The binder covers a largely acidic surface of a DUF541 domain-containing protein, where glutamates from a helix and nearby loops lie beside a short strand. At one end of this surface, a loop presents a proline and a phenylalanine.

Target sequence: MERDTEFAVSREGTTLVTLHEGSDTTARDEATAELTETLERLTDEGTIADWTVDGAEVYEHPAGPFDPYTITVGFAVTVTVTADDADRAVEIGANAIDDALERAEVESISYTTSPAASAS

The starting design is a 69-residue minibinder that meets the target with two helices: GKSKEEKKLEKKLKKAERHVERAFRVMLERYLKVVEEEGDEGIALVILPKYLEKYLQIVEKIYKKYLGN

Here is the predicted structure of the unmutated complex.
């Protein structure tokens, strides 16, 4: 319908990645790589339109020599939706992003900004 | 072709396997470092059972996490 418009809807947030590594630097790099691979796959499948990964920080160091790291990794994800207006687009797009990340089993998601929509 | 459920299981297995590989590499590096620092090959045999036991416990935890239990 000529009344519907295509919008790009984005959300920013963090996830926690748990993995065994031998150093802070390697743990941050590998956690970043793991999220990146997941988001690339979602893009290849057409589930999301675009993504960024920005910043990885140690959330919890290993408590003992056999324990894993927990790393906070930041991200932004964009989907394309068709809607009557920006408010409706935000609702649809935010739900689509939530569903995509949950189905990809991205763990412990914490969104850091309100969803934002722009007409494309 | 493969069912939706088989594809989902394969993805979980691949993820678990990567985490197991990371854990193995870390445990091996730590074991070898201790053996090198002690300079005594006899120590290698004494500590090996502990490192193996811990690695197997980690593997069990990883599989429970990613395969559901």
């Amino acid at each position: 319908m000529e009344r519907d418009t295509e919008f790009a809807v984005s959300r920013e947030g963090t996830t926690l990645v748990t993995l065994h590594e031998g150093s802070d630097t390697t743990a941050r790099d590998e956690a970043t790589a793991e999220l990146t691979e997941t988001l690339e796959r979602l893009t290849d499948e057409g589930t999301i339109a675009d993504w960024t990964v920005d910043g990885a920080e140690v959330y919890e160091h290993p408590a003992g020599p056999f324990d894993p790291y927990t790393i906070t990794v930041g991200f932004a994800v964009t989907v394309t939706v068709t809607a009557d207006d920006a408010d409706r687009a935000v609702e649809i797009g935010a739900n689509a992003i939530d569903d995509a990340l949950e189905r990809a089993e991205v763990e412990s998601i914490s969104y850091t900004t309100s969803p934002a929509a722009s007409a494309s | 072709g493969k069912s939706k459920e088989e594809k989902k299981l394969e993805k979980k297995l691949k993820k678990a396997e990567r985490h197991v590989e990371r854990a193995f590499r870390v445990m091996l590096e730590r074991y070898l470092k201790v053996v090198e620092e002690e300079g005594d090959e006899g120590i290698a045999l004494v500590i090996l059972p502990k490192y193996l036991e811990k690695y197997l416990q980690i593997v069990e935890k990883i599989y429970k996490k990613y395969l559901g239990n």

Every structure and every effect on binding described here is a computer prediction, not a measurement. Each mutant is built from and compared with the parent sequence, meaning the best design up to that point. Edits always refer to the binder, and target residues are labelled as such.

## Mutant 1: Met27Val/Arg30Gln

Both edits lie in helix 1, where Met27 rests on target Phe66 and Arg30 lies against target Pro65, hydrogen bonding to its backbone. After Met27Val/Arg30Gln, the binder is predicted to hold the target more tightly than the starting design does. Val27 and Gln30 keep the same packing partners, although the hydrogen bond is lost. Binder Val26 gains contact with target His20 as binder Ile58 draws away from it. Shorter side chains may fit this nonpolar loop better, but neither edit can be credited alone. This mutant becomes the parent sequence.

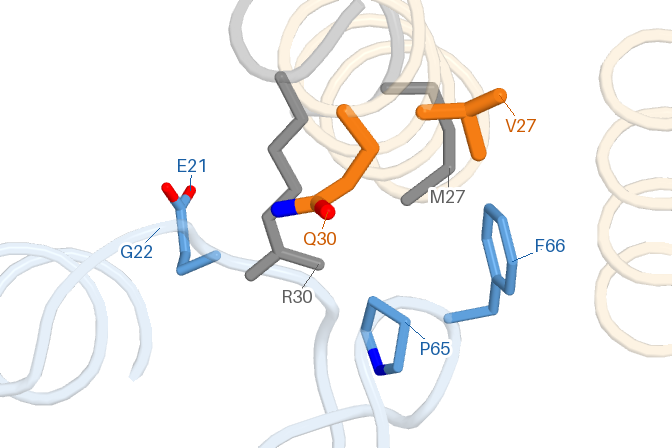
Met27Val/Arg30Gln near target Glu21, Gly22, Pro65 and Phe66, with old side chains gray, new ones orange and target residues blue. Each close-up shows one of several predicted models, with close polar atoms joined by dashes; the description keeps to bonds found in a majority of the models.

## Mutant 2: Lys15Ala/Arg22Lys/Arg25Gly

These helix 1 positions all form salt bridges: Lys15 with target Glu34, Arg22 with target Glu21 and Glu30, and Arg25 with target Glu21. Introduced together, the edits severely compromise predicted affinity. No reliable binding arrangement emerges, plausibly because two positive charges are removed opposite an acidic surface. Glycine may also destabilize the helix.

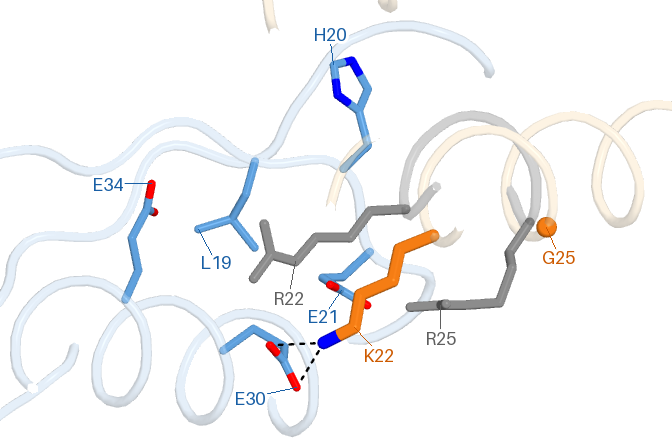
Arg22Lys and Arg25Gly near target Glu21, Glu30 and Glu34.

## Mutant 3: Val26Arg/Val27Gln/Ile58Asp

Val26 sits against target His20 and Glu21, and Val27 against target Phe66, while Ile58 in helix 2 grazes target His20 and Phe66. Compared with the parent sequence, this mutant's computed binding is far worse. Its placement is uncertain, but making three nonpolar side chains polar or charged probably spoils the packing around the two target rings.

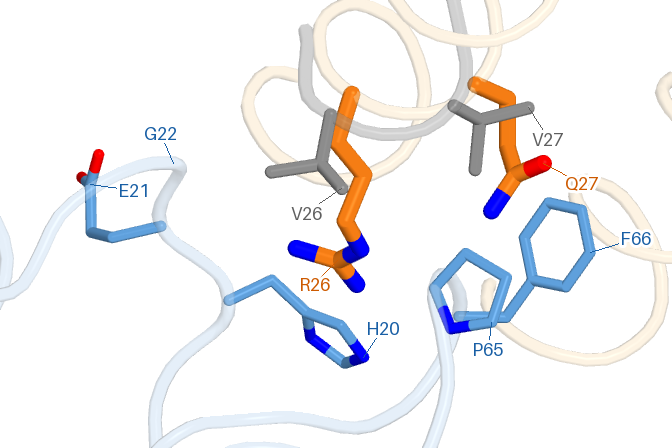
Val26Arg and Val27Gln, overlaid on the parent pose, near target His20, Glu21 and Phe66.

## Mutant 4: Arg22Leu

Besides forming its two salt bridges, Arg22 lies against target Leu19 and Glu21. On this prediction, Arg22Leu would make binding much weaker, leaving no well-defined complex. Leucine offers nonpolar bulk but cannot pair with carboxylates, so this single edit suggests that arginine's charge and reach matter here.

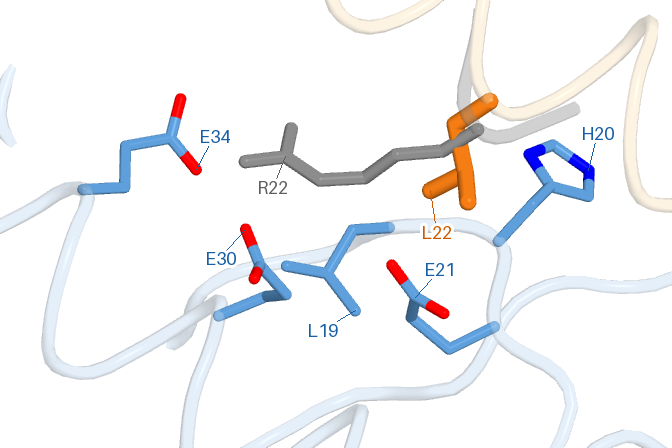
Arg22Leu, overlaid on the parent pose, near target Leu19, Glu21 and Glu30.

## Mutant 5: Lys12Tyr/Arg22Ala/Tyr66Trp

In helix 1, Lys12 pairs with target Glu105, and Arg22 with target Glu21 and Glu30. Tyr66 in helix 2 only brushes target Thr18. The predicted consequence of this triple edit is that binding worsens sharply, and the new contacts cannot be assigned. Losing Arg22 could be explanation enough, so little follows about the other two edits.

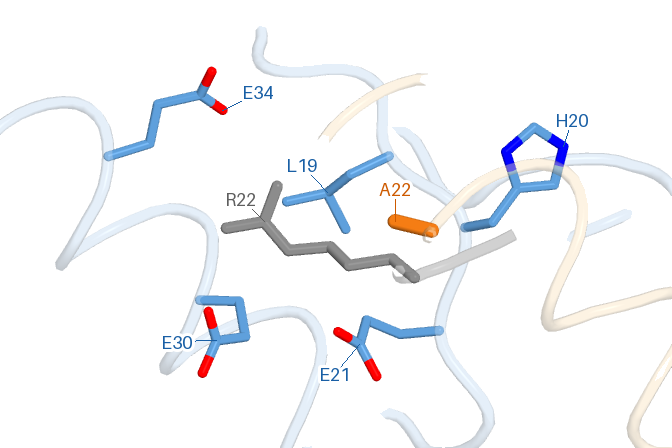
Arg22Ala, overlaid on the parent pose, near target Glu21, Glu30 and Glu34.

## Mutant 6: Lys15Arg

Lys15 lies against target Glu34 and forms a salt bridge with it. After Lys15Arg, the binder is expected to hold on about as tightly as the parent sequence does. Arginine keeps that bridge and adds both a salt bridge and a backbone hydrogen bond to target Glu105. The extra contacts bring no evident benefit, and the edit is not kept.

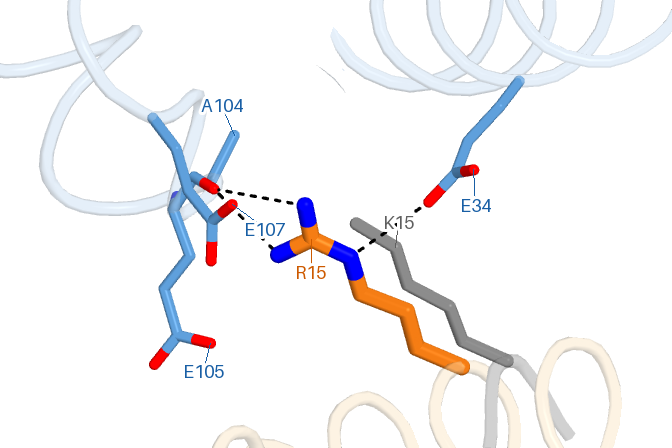
Lys15Arg near target Glu34, Ala104, Glu105 and Glu107.

## Mutant 7: Ala23Gly/Ile58Lys/Lys65Arg

Ala23 in helix 1 touches target His20. In helix 2, Ile58 skims target His20 and Phe66, and Lys65 pairs with target Glu107. Together these edits give a greatly reduced predicted affinity, with no dependable fit to the target. Glycine may cost packing and helix stability, and lysine at 58 may suit its aromatic neighbours poorly, but the effects cannot be separated.

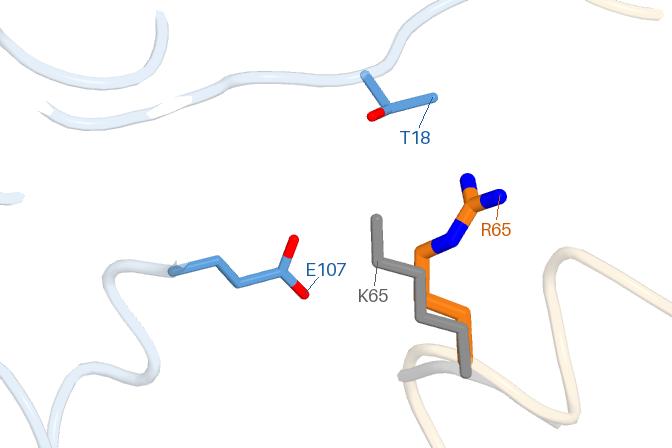
Lys65Arg, overlaid on the parent pose, near target Thr18 and Glu107.

## Mutant 8: Val26Phe

Val26 nestles against the target loop residues His20 and Glu21. Set against the parent sequence, Val26Phe is predicted to bind far worse, and its position on the target is unresolved. Since the side chain remains nonpolar, the likely problem is a ring too large for the available space.

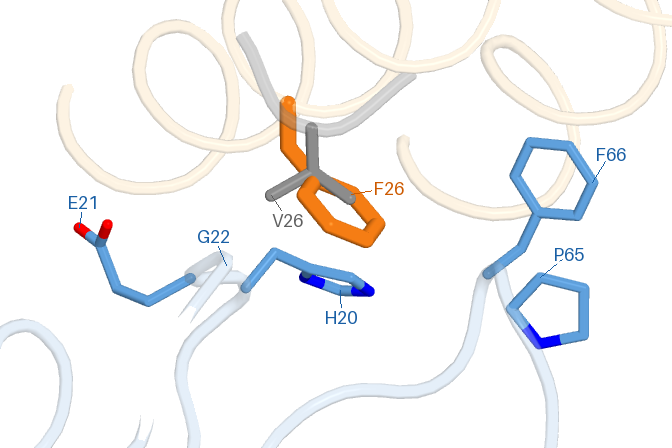
Val26Phe near target His20, Glu21, Pro65 and Phe66.

## Mutant 9: Arg25Ser

Arg25 shares its salt bridge partner, target Glu21, with binder Arg22. On this prediction, Arg25Ser would make binding weaker. The modelled complex is unreliable, but serine is short and uncharged, so the loss of the second bridge to that glutamate is a reasonable explanation.

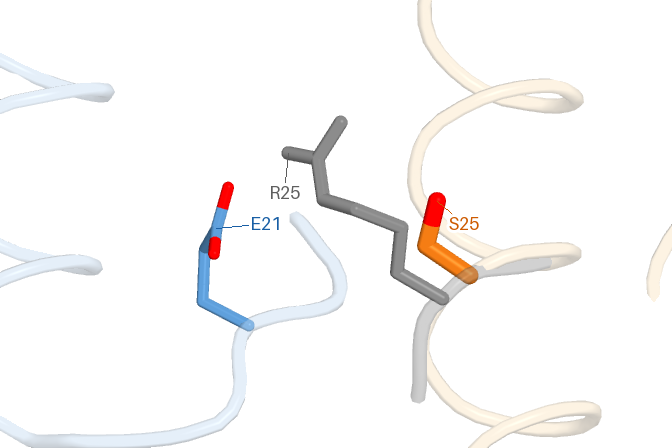
Arg25Ser near target Glu21.

## Mutant 10: Arg18Lys/Ile58Arg

Arg18 in helix 1 bridges to Glu37 on a target helix, while Ile58 lightly contacts target His20 and Phe66. With this pair of edits, computed binding worsens greatly, and no clear docking is found. Lysine may not match arginine's reach, or position 58 may disfavor charge, which would agree with mutants 3 and 7.

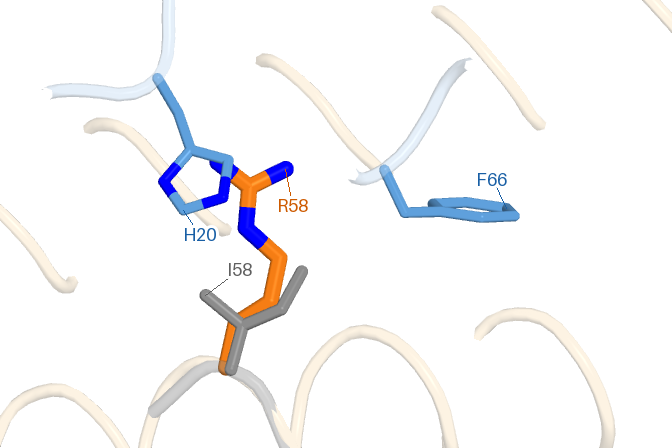
Ile58Arg, overlaid on the parent pose, near target His20 and Phe66.

## Mutant 11: Tyr51Phe

Tyr51 in helix 2 leans on target Phe66. After Tyr51Phe, the binder is predicted to grip the target about as tightly as the parent sequence does. Phenylalanine preserves the contact, suggesting that the hydroxyl is dispensable in this background. The parent sequence retains tyrosine.

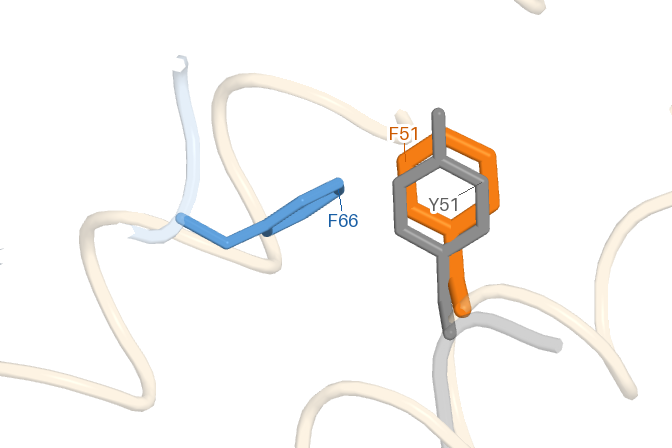
Tyr51Phe near target Phe66.

## Mutant 12: Lys11His/Lys15Gln/Val27Leu

Along helix 1, Lys11 pairs with target Glu45, Lys15 pairs with target Glu34, and Val27 touches target Phe66. Introduced into the binder, the three edits conserve predicted affinity. His11 contacts and hydrogen bonds to target Arg41, Gln15 hardly reaches target Glu34 and Thr38, and Leu27 stays on target Phe66. Binder Arg22 gains a bridge to target Glu34, and binder Lys50 meets target Phe66. Such gains may offset the two lost salt bridges. The edits are not carried forward.

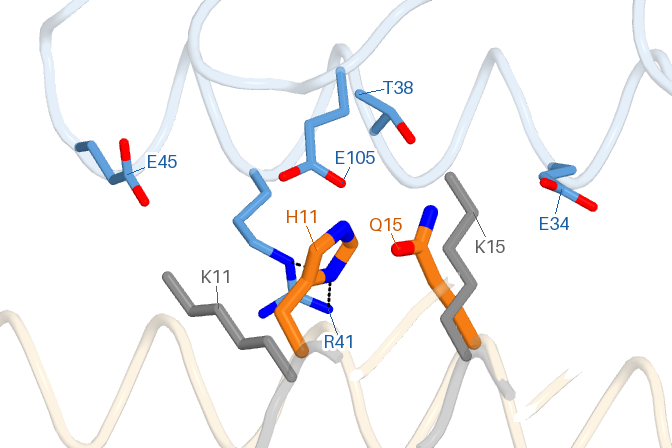
Lys11His and Lys15Gln near target Glu34, Thr38, Arg41 and Glu45.

## Mutant 13: Arg22Tyr/Gln30Phe

Arg22 links target Glu21 and Glu30, and Gln30 rests on target Pro65. Relative to the parent sequence, modelled binding is judged far worse, with no trustworthy geometry. Tyrosine cannot replace the salt bridges, which probably masks any effect of phenylalanine at position 30.

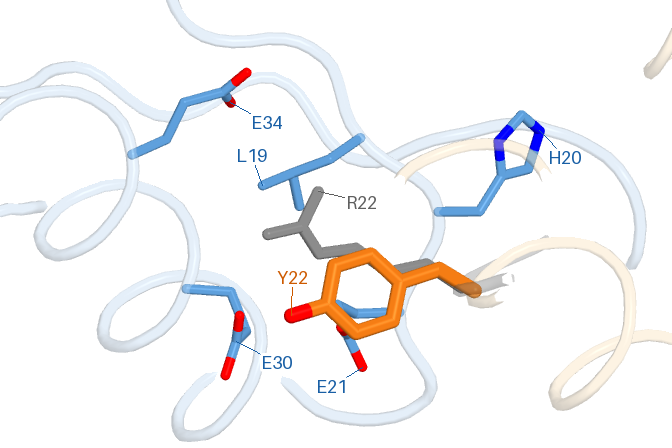
Arg22Tyr, overlaid on the parent pose, near target Leu19, Glu21 and Glu30.

## Mutant 14: Lys50Tyr

Lys50 in helix 2 makes no lasting contact with the target. On this prediction, Lys50Tyr would make binding stronger. Tyr50 settles against target Phe66, and binder Ile58 now packs against target His20 and Phe66, although binder Arg22 loses contact with target Leu19. The added ring probably helps enclose the target phenylalanine and shield it from water. This mutant becomes the parent sequence.

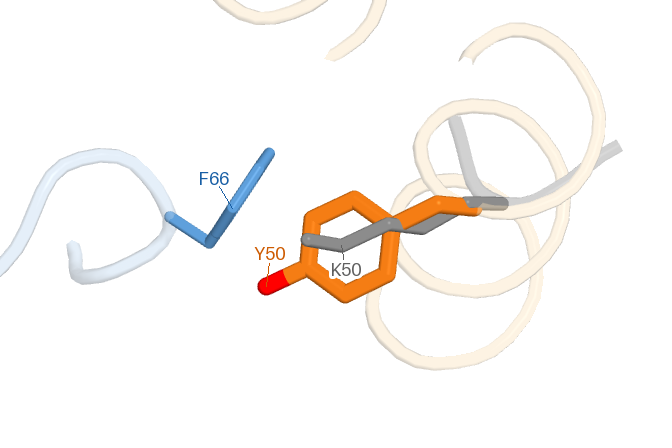
Lys50Tyr near target Phe66.

## Mutant 15: Lys15His/Arg18His/Arg22Asn

On successive turns of helix 1, Lys15 touches target Glu34, Arg18 pairs with target Glu37, and Arg22 pairs with target Glu21 and Glu30. The computed consequence of replacing all three is that binding worsens steeply. The binder finds no definite position, probably because these largely neutral side chains no longer complement the glutamates.

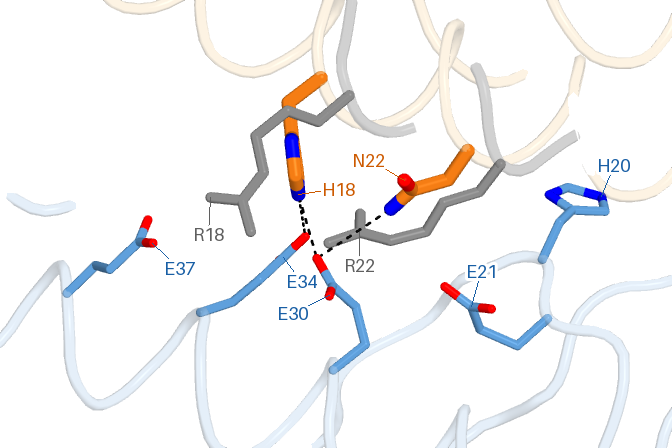
Arg18His and Arg22Asn near target Glu21, Glu30, Glu34 and Glu37.

## Mutant 16: His19Arg/Gln30Leu/Lys65Ala

His19 in helix 1 lies on target Leu19 and hydrogen bonds to target Glu34. Gln30 touches target Pro65, and Lys65 pairs with target Glu107. After these edits, the binder is predicted to hold the target more tightly than the parent sequence does.

Arg19 keeps the leucine contact, hydrogen bonds to the backbone of target Thr18 in the strand, and bridges target Glu34 and Glu107. It thus takes over the former partner of position 65, where alanine makes no steady contact. Leu30 covers both target Pro65 and Phe66. Binder Lys11 and Lys15 gain hydrogen bonds to the backbone of target Arg103 and Glu105, respectively, while binder Lys12 trades its salt bridge for packing. Better charge pairing and wider nonpolar contact may both contribute, but no edit is isolated. All three enter the parent sequence.

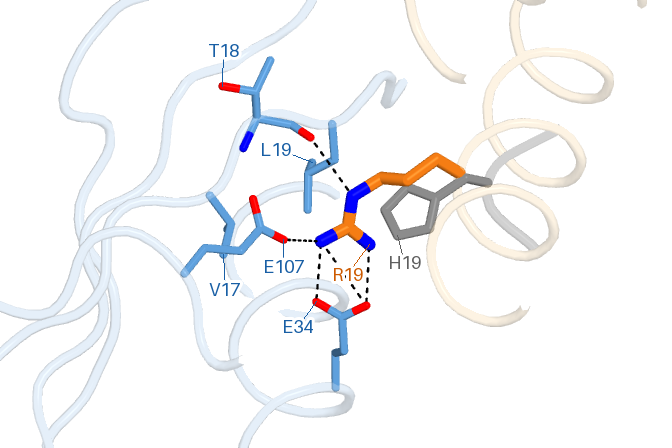
His19Arg near target Thr18, Leu19, Glu34 and Glu107.

## Mutant 17: Lys8Gln/Arg22Glu

Lys8, early in helix 1, lies against target Glu105, and Arg22 still bridges target Glu21 and Glu30. Introduced together, the edits heavily compromise predicted affinity and leave the bound arrangement in doubt. Glutamate at 22 probably repels the carboxylates that arginine attracted, and losing Lys8 may add to the cost.

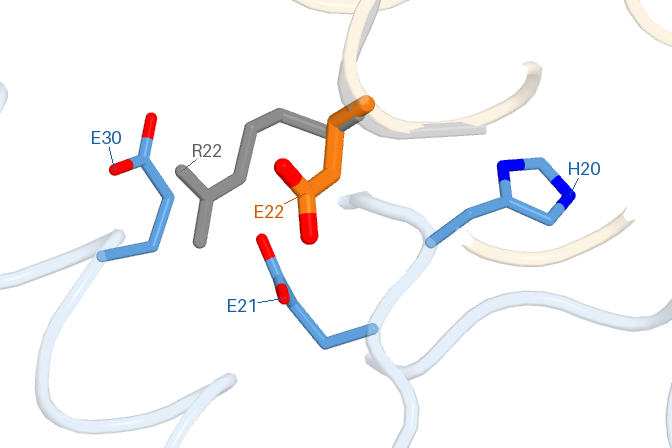
Arg22Glu, overlaid on the parent pose, near target His20, Glu21 and Glu30.

## Mutant 18: Tyr51Phe

Tyr51 still contacts target Phe66, now alongside binder Tyr50 and Leu30. Against the current parent sequence, Tyr51Phe is predicted to bind far worse, and no credible complex forms. The same edit is neutral in mutant 11, so its effect appears to depend on the surrounding sequence. The contacts do not explain the difference.

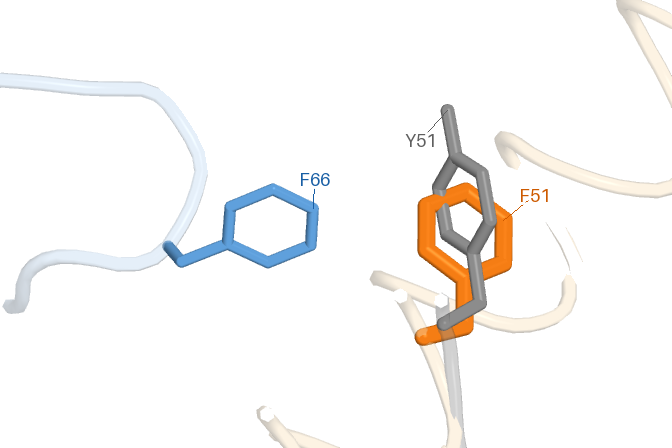
Tyr51Phe, overlaid on the parent pose, near target Phe66.

## Mutant 19: Lys8Tyr

Lys8 rests against Glu105 in a target loop. On this prediction, Lys8Tyr would make binding much weaker. Tyr8 scarcely reaches that glutamate, and binder Lys11 loses its hydrogen bond to the backbone of target Arg103. Binder Arg18 loses contacts with target Glu30 and Glu34, although binder Arg22 gains a bridge to the latter. A bulky neutral ring in place of a flexible cation may shift how helix 1 sits.

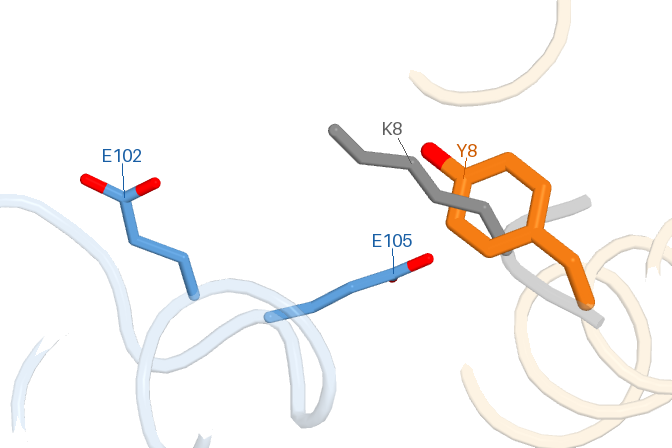
Lys8Tyr near target Glu102 and Glu105.

## Final design and preferences of the target

The best design overall is mutant 16: GKSKEEKKLEKKLKKAERRVERAFRVVLELYLKVVEEEGDEGIALVILPYYLEKYLQIVEKIYKAYLGN

It carries His19Arg/Met27Val/Arg30Leu/Lys50Tyr/Lys65Ala relative to the start. Its predicted binding is far better than that of the starting design, and its interface is modelled with confidence.

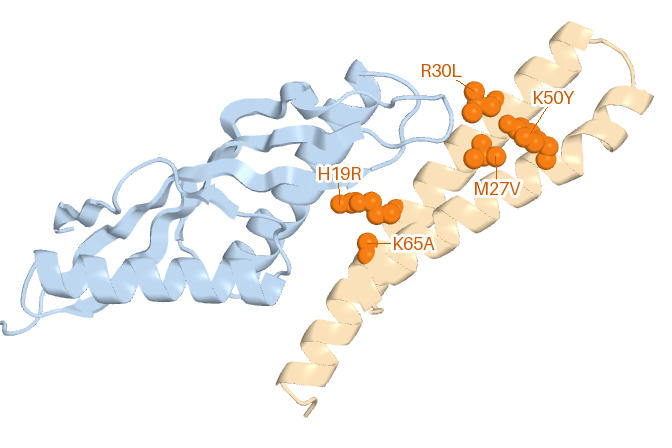
The final complex, with the target pale blue, the binder pale orange and side chains that differ from the start as orange spheres.

The predictions favor a stripe of long, positive side chains along helix 1, facing the target's glutamates. Arg22, between target Glu21 and Glu30, has the strongest support, since every mutant replacing it fares far worse. Single edits also support Lys8 and Arg25, while the case for Arg18 and Arg19 rests on contacts and combined edits. Positions 11 and 15 appear more tolerant, and the salt bridge from Lys65 seems dispensable in a design carrying Arg19.

They also favor a nonpolar enclosure for target Phe66 and the nearby target Pro65 and His20. The binder supplies compact side chains at 23, 26 and 27, leucine at 30, isoleucine at 58 and tyrosines at 50 and 51, with further packing from Lys54.

The predictions argue against neutral or acidic residues at binder position 22, bulk at 26 and tyrosine at 8, and less directly against charge at 58. They also favor keeping Tyr51, where a substitution tolerated in one background proves costly in another.